# Helical recognition of a WXG100 protein by a minibinder

The target is a Plantibacter protein of the WXG100 family, associated with type VII secretion, or possibly one domain of that protein.

Target sequence: MAVDYDSWTMGSWSPQTAEEALAVLEARARCVQAVLSALDTGIAGFVRSRSGLDWVGPAALEFSWAADDLVRQLREASSALDEALRRSRGAASAISAGIDG

The binder is a 79-residue miniprotein that presents two helices joined by a loop.

Starting binder: DDDDDDDDDDDRRRRIRRQIAQLRAQARAVEGLADLIRRNSDAIDEGIARKLLKALRRFIRIPRRLEEVLLDDLEALDD

Modelled complex:
């Protein structure tokens, strides 16, 4: 629906339409945050279990190296998801700013 | 009377059971994380999700293999 610029400035948006768009963005951010929280918990758990192992030998070394590699990959993914979350929040901020004008 | 009193074996059993519990907790954490990533694959980048699932699938073989070794060790201490 088109709106005359010279009549009024905010008649083309509604609080409900803007609220729905922000709710969709918040729902996606929640999913990303849930994964981030799970990654953080997993990283901390793997680091603790590696330092807490009382087990020696080739199997313990193999586990330690694999856990280090997994932790590295989890941290890389966490950084990428955190960047995606920041981008999503920037988009939400832009929507809010556009609404206000 | 078939009771061999060996306190060192009891300590060893307790240590092995603790290690098994740790490995099982790690496997459950990996499975839970993989399931969460699959459920949220639409919200996260497909490349990131694929990489993570591959890494988790590769890793989980190690604690599962180690659990089998420790269960065999536990059985060998006393049946």
């Amino acid at each position: 629906m088109a709106v005359d610029y010279d009549s009024w400035t905010m008649g083309s948006w509604s609080p409900q339409t803007a609220e729905e768009a922000l709710a969709v963005l918040e729902a996606r951010a929640r999913c990303v945050q849930a994964v981030l929280s799970a990654l953080d918990t997993g990283i901390a758990g793997f680091v603790r279990s590696r330092s807490g192992l009382d087990w020696v030998g080739p199997a313990a070394l193999e586990f330690s190296w694999a856990a280090d590699d997994l932790v590295r990959q989890l941290r890389e993914a966490s950084s990428a998801l955190d960047e995606a979350l920041r981008r999503s929040r920037g988009a939400a901020s832009a929507i809010s700013a556009g609404i206000d004008g | 009377d078939d009771d061999d009193d060996d306190d060192d074996d009891d300590d060893r059993r307790r240590r092995i059971r603790r290690q098994i519990a740790q490995l099982r907790a790690q496997a459950r954490a990996v499975e839970g994380l993989a399931d969460l990533i699959r459920r949220n694959s639409d919200a996260i980048d497909e490349g990131i999700a694929r990489k993570l699932l591959k890494a988790l699938r590769r890793f989980i073989r190690i604690p599962r293999r180690l659990e089998e070794v420790l269960l065999d060790d536990l059985e060998a201490l006393d049946d």

The site runs along the target's helices, from Cys31, Val32, Val35 and Leu81 at one end, past Phe46, Phe63 and Leu70, to a loop bearing Asp54 and Trp55 at the other. Every structure here is computed, and every verdict on binding comes from a prediction, not a measurement. Each trial mutates the current lead, the best binder so far, and is compared with it.

## 1. Q19N and L52W

Gln19, in the binder's first helix, rests on target Trp55, while Leu52, in the second, meets target Leu74 and Ala77. The modelled interface deteriorates sharply, and the starting design remains the current lead. No reliable binding geometry emerges. Tryptophan may be too bulky here, or asparagine too short, but the two effects cannot be separated.

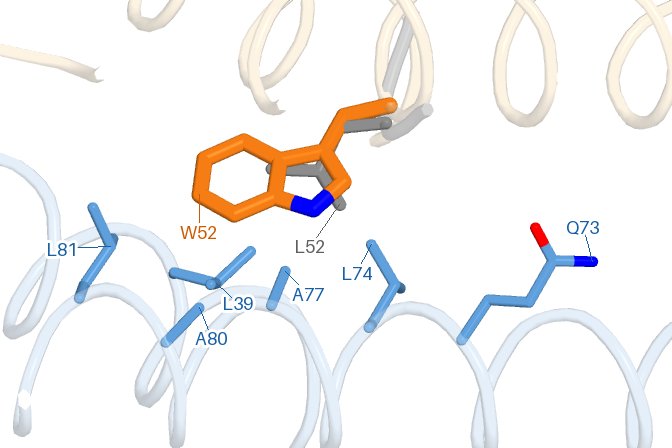
L52W near target Leu74, Ala77 and Leu81, with the old side chain gray, the new one orange and target residues blue. In every panel, a dashed line is a polar contact in that particular model; some don't hold up in repeat predictions, and the text doesn't count them.

## 2. I62L

Binder Ile62, in the second helix, lies against target Phe63. With leucine in its place, the modelled interface deteriorates, and the mutation is dropped. Leu62 touches the same ring, so the contacts do not explain the loss; the branching of the side chain may matter to the fit.

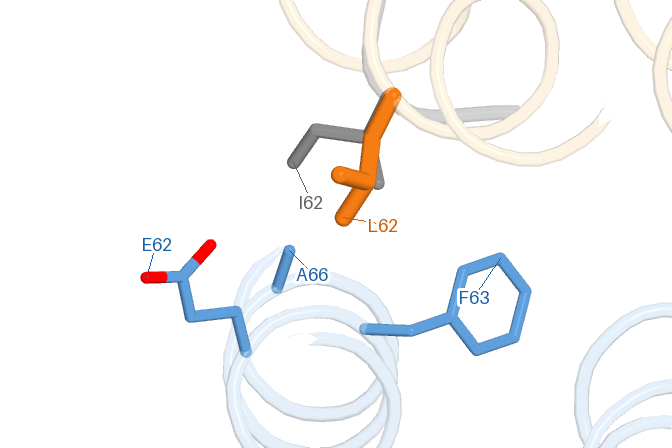
I62L beside target Glu62, Phe63 and Ala66.

## 3. I44Y and I48V

Ile44, in the binder's loop, touches target Val32 and Leu81, and Ile48, early in the second helix, shares Leu81. A large deterioration of the modelled interface follows, and neither mutation is kept. The binder cannot be placed with confidence. Enlarging one side chain while trimming its neighbour plausibly spoils their joint fit against this aliphatic patch.

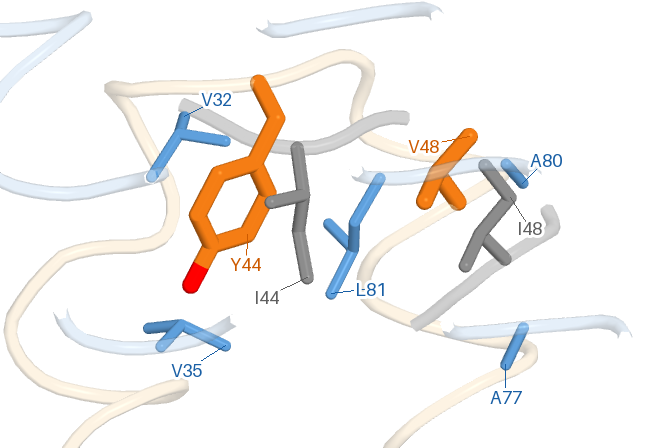
I44Y and I48V with target Val32, Val35 and Leu81.

## 4. F59Y

Phe59, in the binder's second helix, nestles among target Phe46, Phe63, Ala66, Ala67 and Leu70. The modelled interface improves, making this variant the current lead.

Tyr59 keeps all those partners. In the first helix, binder Ala29 gains target Phe46, Leu36 gains target Leu39, and Leu33 exchanges Leu39 for target Gly42. No hydrogen bond from the new hydroxyl to the target is evident, so the benefit may lie in a subtle resettling of the helices.

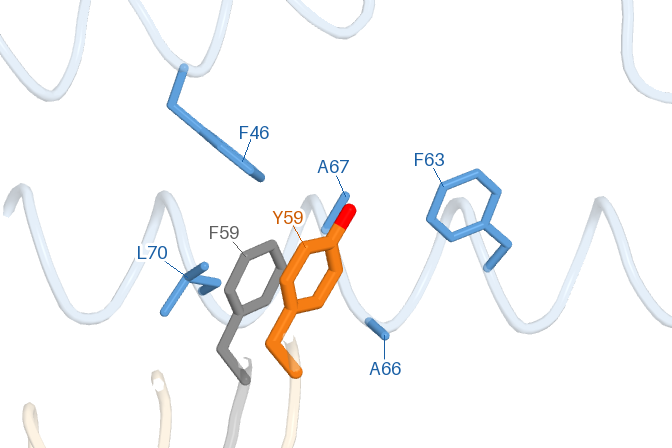
F59Y among target Phe46, Phe63, Ala66, Ala67 and Leu70.

## 5. Q19R and Q26N

In the binder's first helix, Gln19 leans on target Trp55 and Gln26 on target Phe46, Ser49 and Phe63. Together the mutations improve the modelled interface, and both pass into the current lead.

Arg19 stays on Trp55, while Asn26 hydrogen-bonds to Ser49 and touches target Leu53. Binder Gln22 also gains a hydrogen bond to Trp55. Arginine generally pairs well with aromatic rings, and a short amide could suit the serine, but neither mutation can be credited alone.

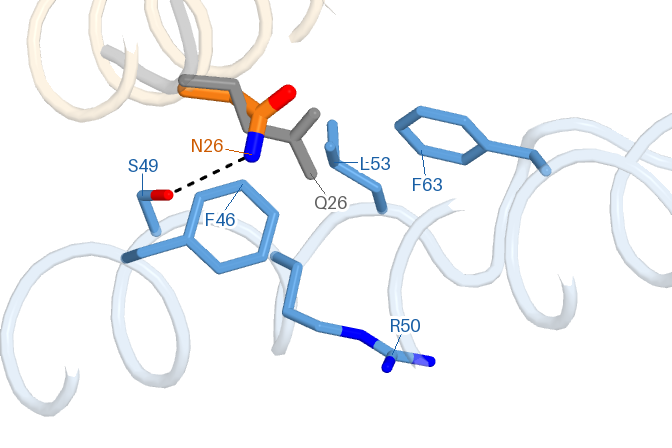
Q26N near target Phe46, Ser49, Leu53 and Phe63.

## 6. D9R and Q22V

Both sites are in the binder's first helix, where Asp9 has no lasting target partner and Gln22 hydrogen-bonds to target Trp55. The modelled interface is essentially unchanged, and the current lead stands. Arg9 is likewise unengaged, while Val22 settles on target Leu53. Nonpolar packing may roughly repay the lost hydrogen bond.

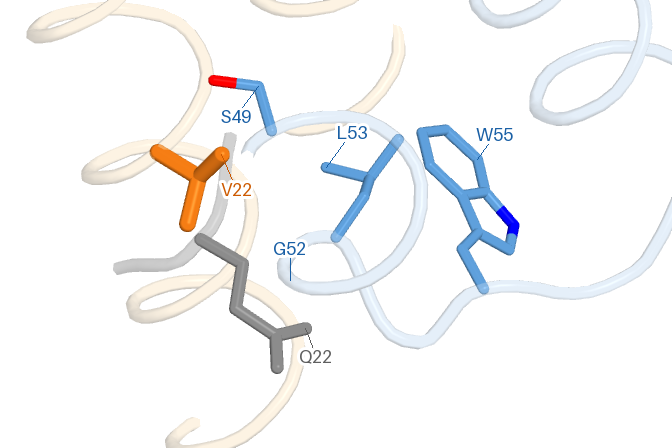
Q22V with target Ser49, Leu53 and Trp55.

## 7. L33Y and A43Q

Binder Leu33, in the first helix, contacts target Gly42 and Leu74; Ala43, at that helix's end, only grazes target Arg28, Cys31, Val35 and Leu81. This pair makes the modelled interface deteriorate severely and is discarded.

Tyr33 hydrogen-bonds to the Gly42 backbone but leaves Leu74, and Gln43 touches Cys31 and forms a backbone hydrogen bond with Arg28. The binder shifts, and its Asn26 loses target Ser49 and Leu53. One or both larger side chains probably displace the helix, at a cost the new bonds cannot cover.

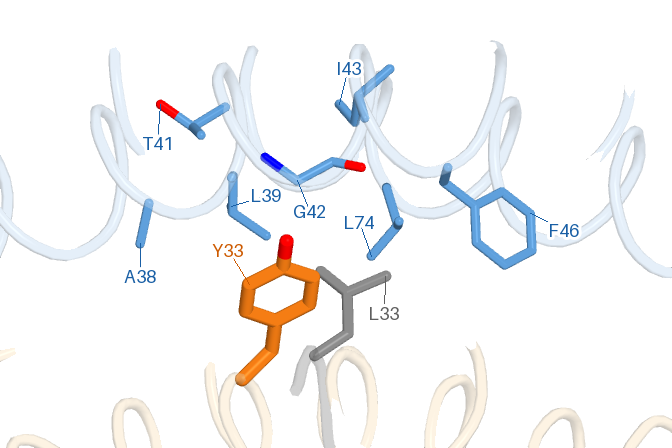
L33Y near target Leu39, Gly42, Phe46 and Leu74.

## 8. A29R

Ala29, in the binder's first helix, sits against target Phe46. Arginine leaves the modelled interface about level and is not adopted.

Arg29 retains Phe46, reaches target Gly45 and hydrogen-bonds to target Ser49, but approaches the like charge of target Arg48. Binder Arg18 and Arg19 gain salt bridges to target Asp54, while Gln22 and Asn26 lose their hydrogen bonds. Gains and losses appear to cancel.

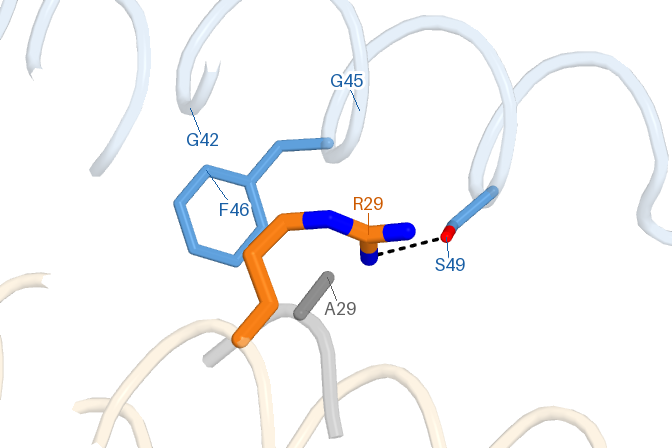
A29R beside target Gly45, Phe46 and Ser49.

## 9. I44D and K51H

The binder's loop residue Ile44 now lies on target Val35 and Leu81, and Lys51, in the second helix, brushes target Gln73. The modelled interface deteriorates greatly, so the current lead is retained.

Asp44 forms a salt bridge with target Arg28, His51 finds no stable partner, and the binder shifts. An exposed ion pair is probably poor compensation for hydrophobic packing, although K51H may contribute.

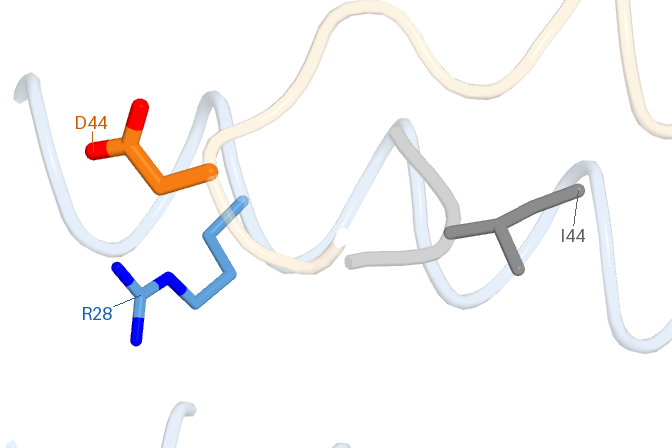
I44D with target Arg28, the old binder laid onto the new pose.

## 10. N26L and I44V

Binder Asn26 hydrogen-bonds to target Ser49 and touches Leu53, while Ile44 covers target Val35 and Leu81. The result is a steep deterioration of the modelled interface, and both mutations are set aside.

Leu26 contacts target Phe46 and Ser49 without hydrogen bonding, and Val44 keeps Leu81 but not Val35. Lost polarity in the helix, reduced reach in the loop, or both could be responsible.

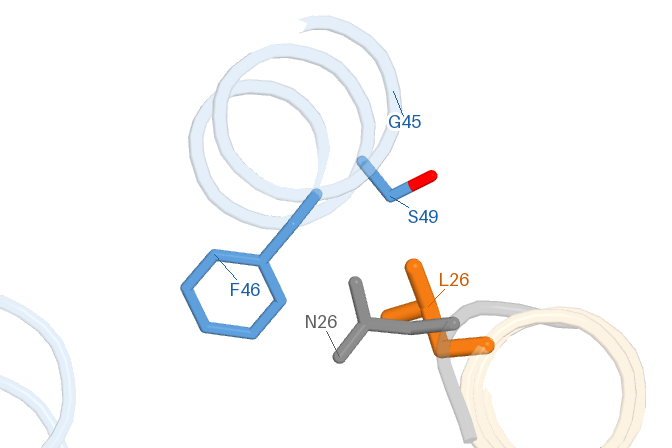
N26L near target Gly45, Phe46 and Ser49, the old binder laid onto the new pose.

## 11. N26V and D45L

Asn26, the binder's partner for target Ser49 and Leu53, is mutated together with Asp45, a loop residue lacking any steady target contact. The modelled interface deteriorates heavily, and neither change survives.

Val26 meets target Phe46, Ser49 and Phe63, and Leu45 reaches target Val3 and Trp8, outside the main site. Binder Gln22 and Leu70 both lose target Trp55. Position 26 may prefer a polar side chain, but each nonpolar replacement has come with a second mutation.

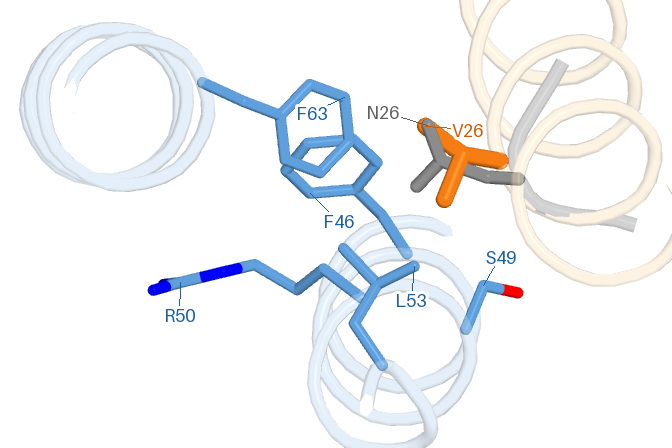
N26V among target Phe46, Ser49, Leu53 and Phe63.

## 12. A55Y

Ala55, in the binder's second helix, makes only glancing contact with target Leu70 and Gln73. On its replacement the modelled interface deteriorates drastically, and alanine stays. The prediction yields no trustworthy arrangement of the complex. The likely reason is crowding: light contact by a methyl group need not mean there is room for a ring.

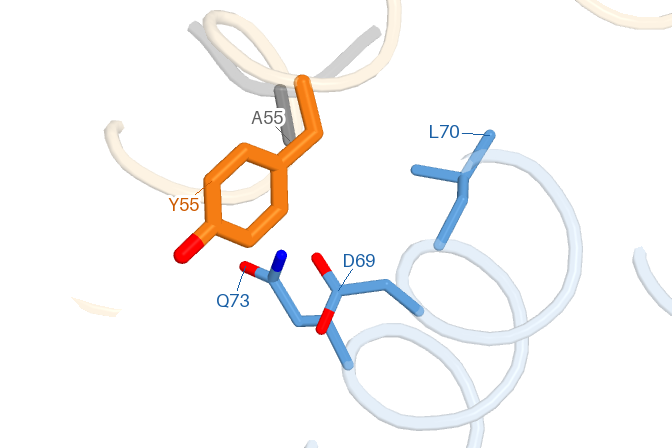
A55Y near target Asp69, Leu70 and Gln73, the variant laid onto the earlier design's pose.

## 13. Q22V and A43G

Binder Gln22 hydrogen-bonds to target Trp55, and Ala43 skims target Arg28, Cys31, Val35 and Leu81. Here the modelled interface improves, and the double mutant becomes the current lead.

Val22 lies on target Ser49 and Leu53, while Gly43 remains in faint contact. Binder Arg19 gains Leu53 and a hydrogen bond to the target Asp54 backbone, and Asn26 gives up its bond to Ser49, which thus seems dispensable. Because Q22V made little difference alongside D9R, glycine may help by easing the turn into the loop, though it is never tested alone.

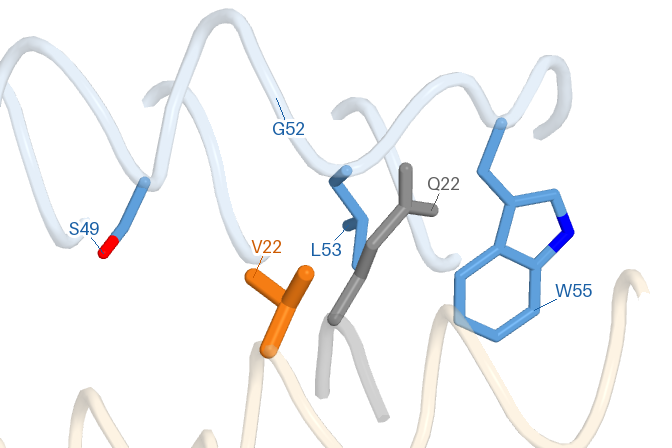
Q22V beside target Ser49, Gly52, Leu53 and Trp55.

## 14. A29R

In the current lead, binder Ala29 still touches target Phe46. The modelled interface holds steady, and arginine is not carried forward. Arg29 spreads over target Gly42, Gly45 and Phe46, again close to target Arg48, where repulsion may offset the extra packing.

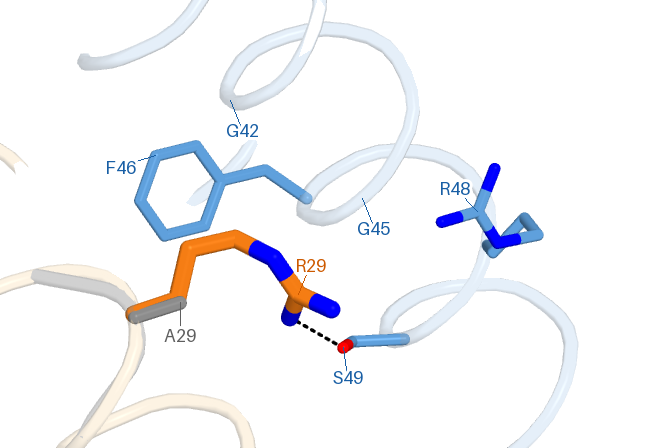
A29R with target Gly42, Gly45, Phe46 and Arg48.

## 15. R18Q and I48V

Arg18, in the binder's first helix, forms a salt bridge with target Asp54, and binder Ile48 contacts target Ala80 and Leu81. No appreciable change appears in the modelled interface, so the current lead stays.

Gln18 merely brushes target Leu53, and Val48 keeps Leu81. The salt bridge appears expendable. Tolerance of Val48 also points toward I44Y as the problem in trial 3, although the surrounding sequence differs.

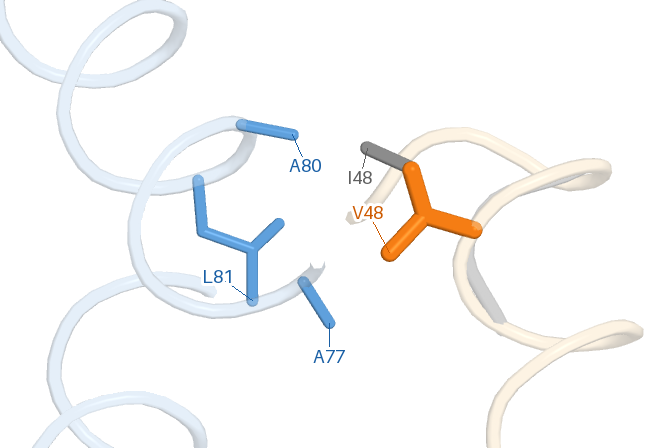
I48V near target Ala77, Ala80 and Leu81.

## 16. E46P

Glu46, at the start of the binder's second helix, has no persistent contact with the target. The modelled interface neither improves nor deteriorates noticeably, and the mutation is not kept. Pro46 is equally uninvolved, and a helix's first turn commonly accommodates proline.

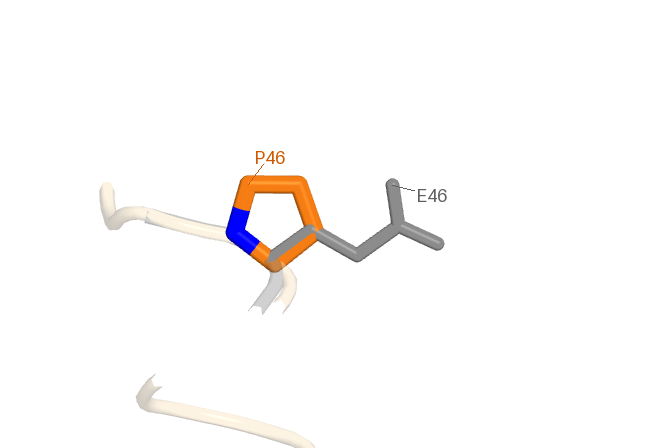
E46P, with no target residue close enough to be drawn.

## 17. V30I and R65H

Binder Val30, in the first helix, rests on target Phe46, and Arg65, in the second, forms a salt bridge with target Glu62. The modelled interface deteriorates, leaving the current lead in place.

Ile30 keeps Phe46, but His65, shorter and largely uncharged, loses touch with the target. The missing salt bridge is the more visible explanation, though crowding by isoleucine cannot be excluded.

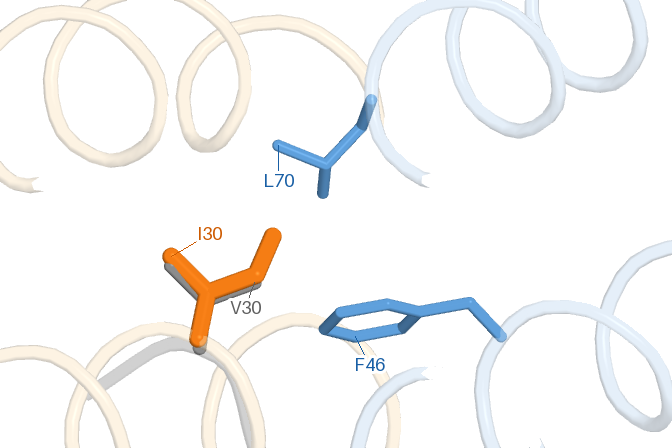
V30I beside target Phe46 and Leu70.

## What the predictions favor

The best design is that of trial 13, carrying Q19R, Q22V, Q26N, A43G and F59Y. Its modelled interface is greatly improved over the start and is predicted with confidence.

Final binder: DDDDDDDDDDDRRRRIRRRIAVLRANARAVEGLADLIRRNSDGIDEGIARKLLKALRRYIRIPRRLEEVLLDDLEALDD

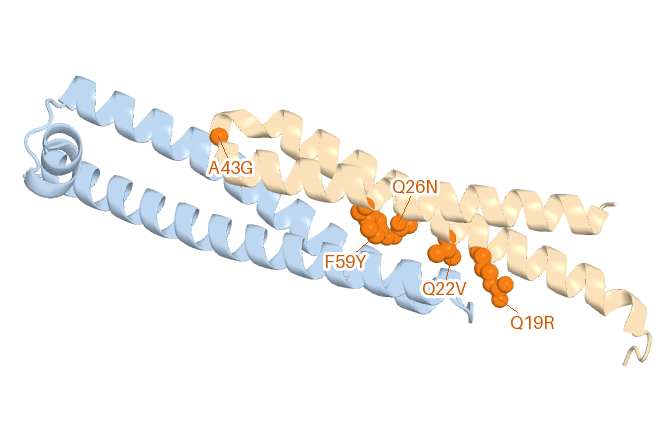
The final complex, with the target pale blue, the binder pale orange and side chains that differ from the start as orange spheres.

The predictions favor a closely fitted, mostly aliphatic face. At its centre, binder Tyr59 is preferred to phenylalanine against target Ala66, Ala67 and Leu70, and Ile62 to leucine against target Phe63. Binder Val30, Leu33, Leu52 and Leu56 complete the packing over target Phe46, Leu70 and Leu74. At one end, binder Ile44 covers target Val32, Val35 and Leu81, with glycine before it and isoleucine or valine at 48.

Toward the target's loop, the favored binder has Arg19 on target Trp55, Val22 on target Leu53 and polar Asn26 by target Ser49, although each arrives in a paired change. Binder Arg65 opposite target Glu62 looks worth keeping, whereas positions 9, 18, 29 and 46 appear tolerant.

The clearest thing to avoid is a large ring at binder position 55. Paired mutations also caution against aromatics at 33, 44 and 52, nonpolar residues at 26, and shortening or charging Ile44. On this target, new hydrogen bonds and salt bridges are not predicted to make up for disturbed packing.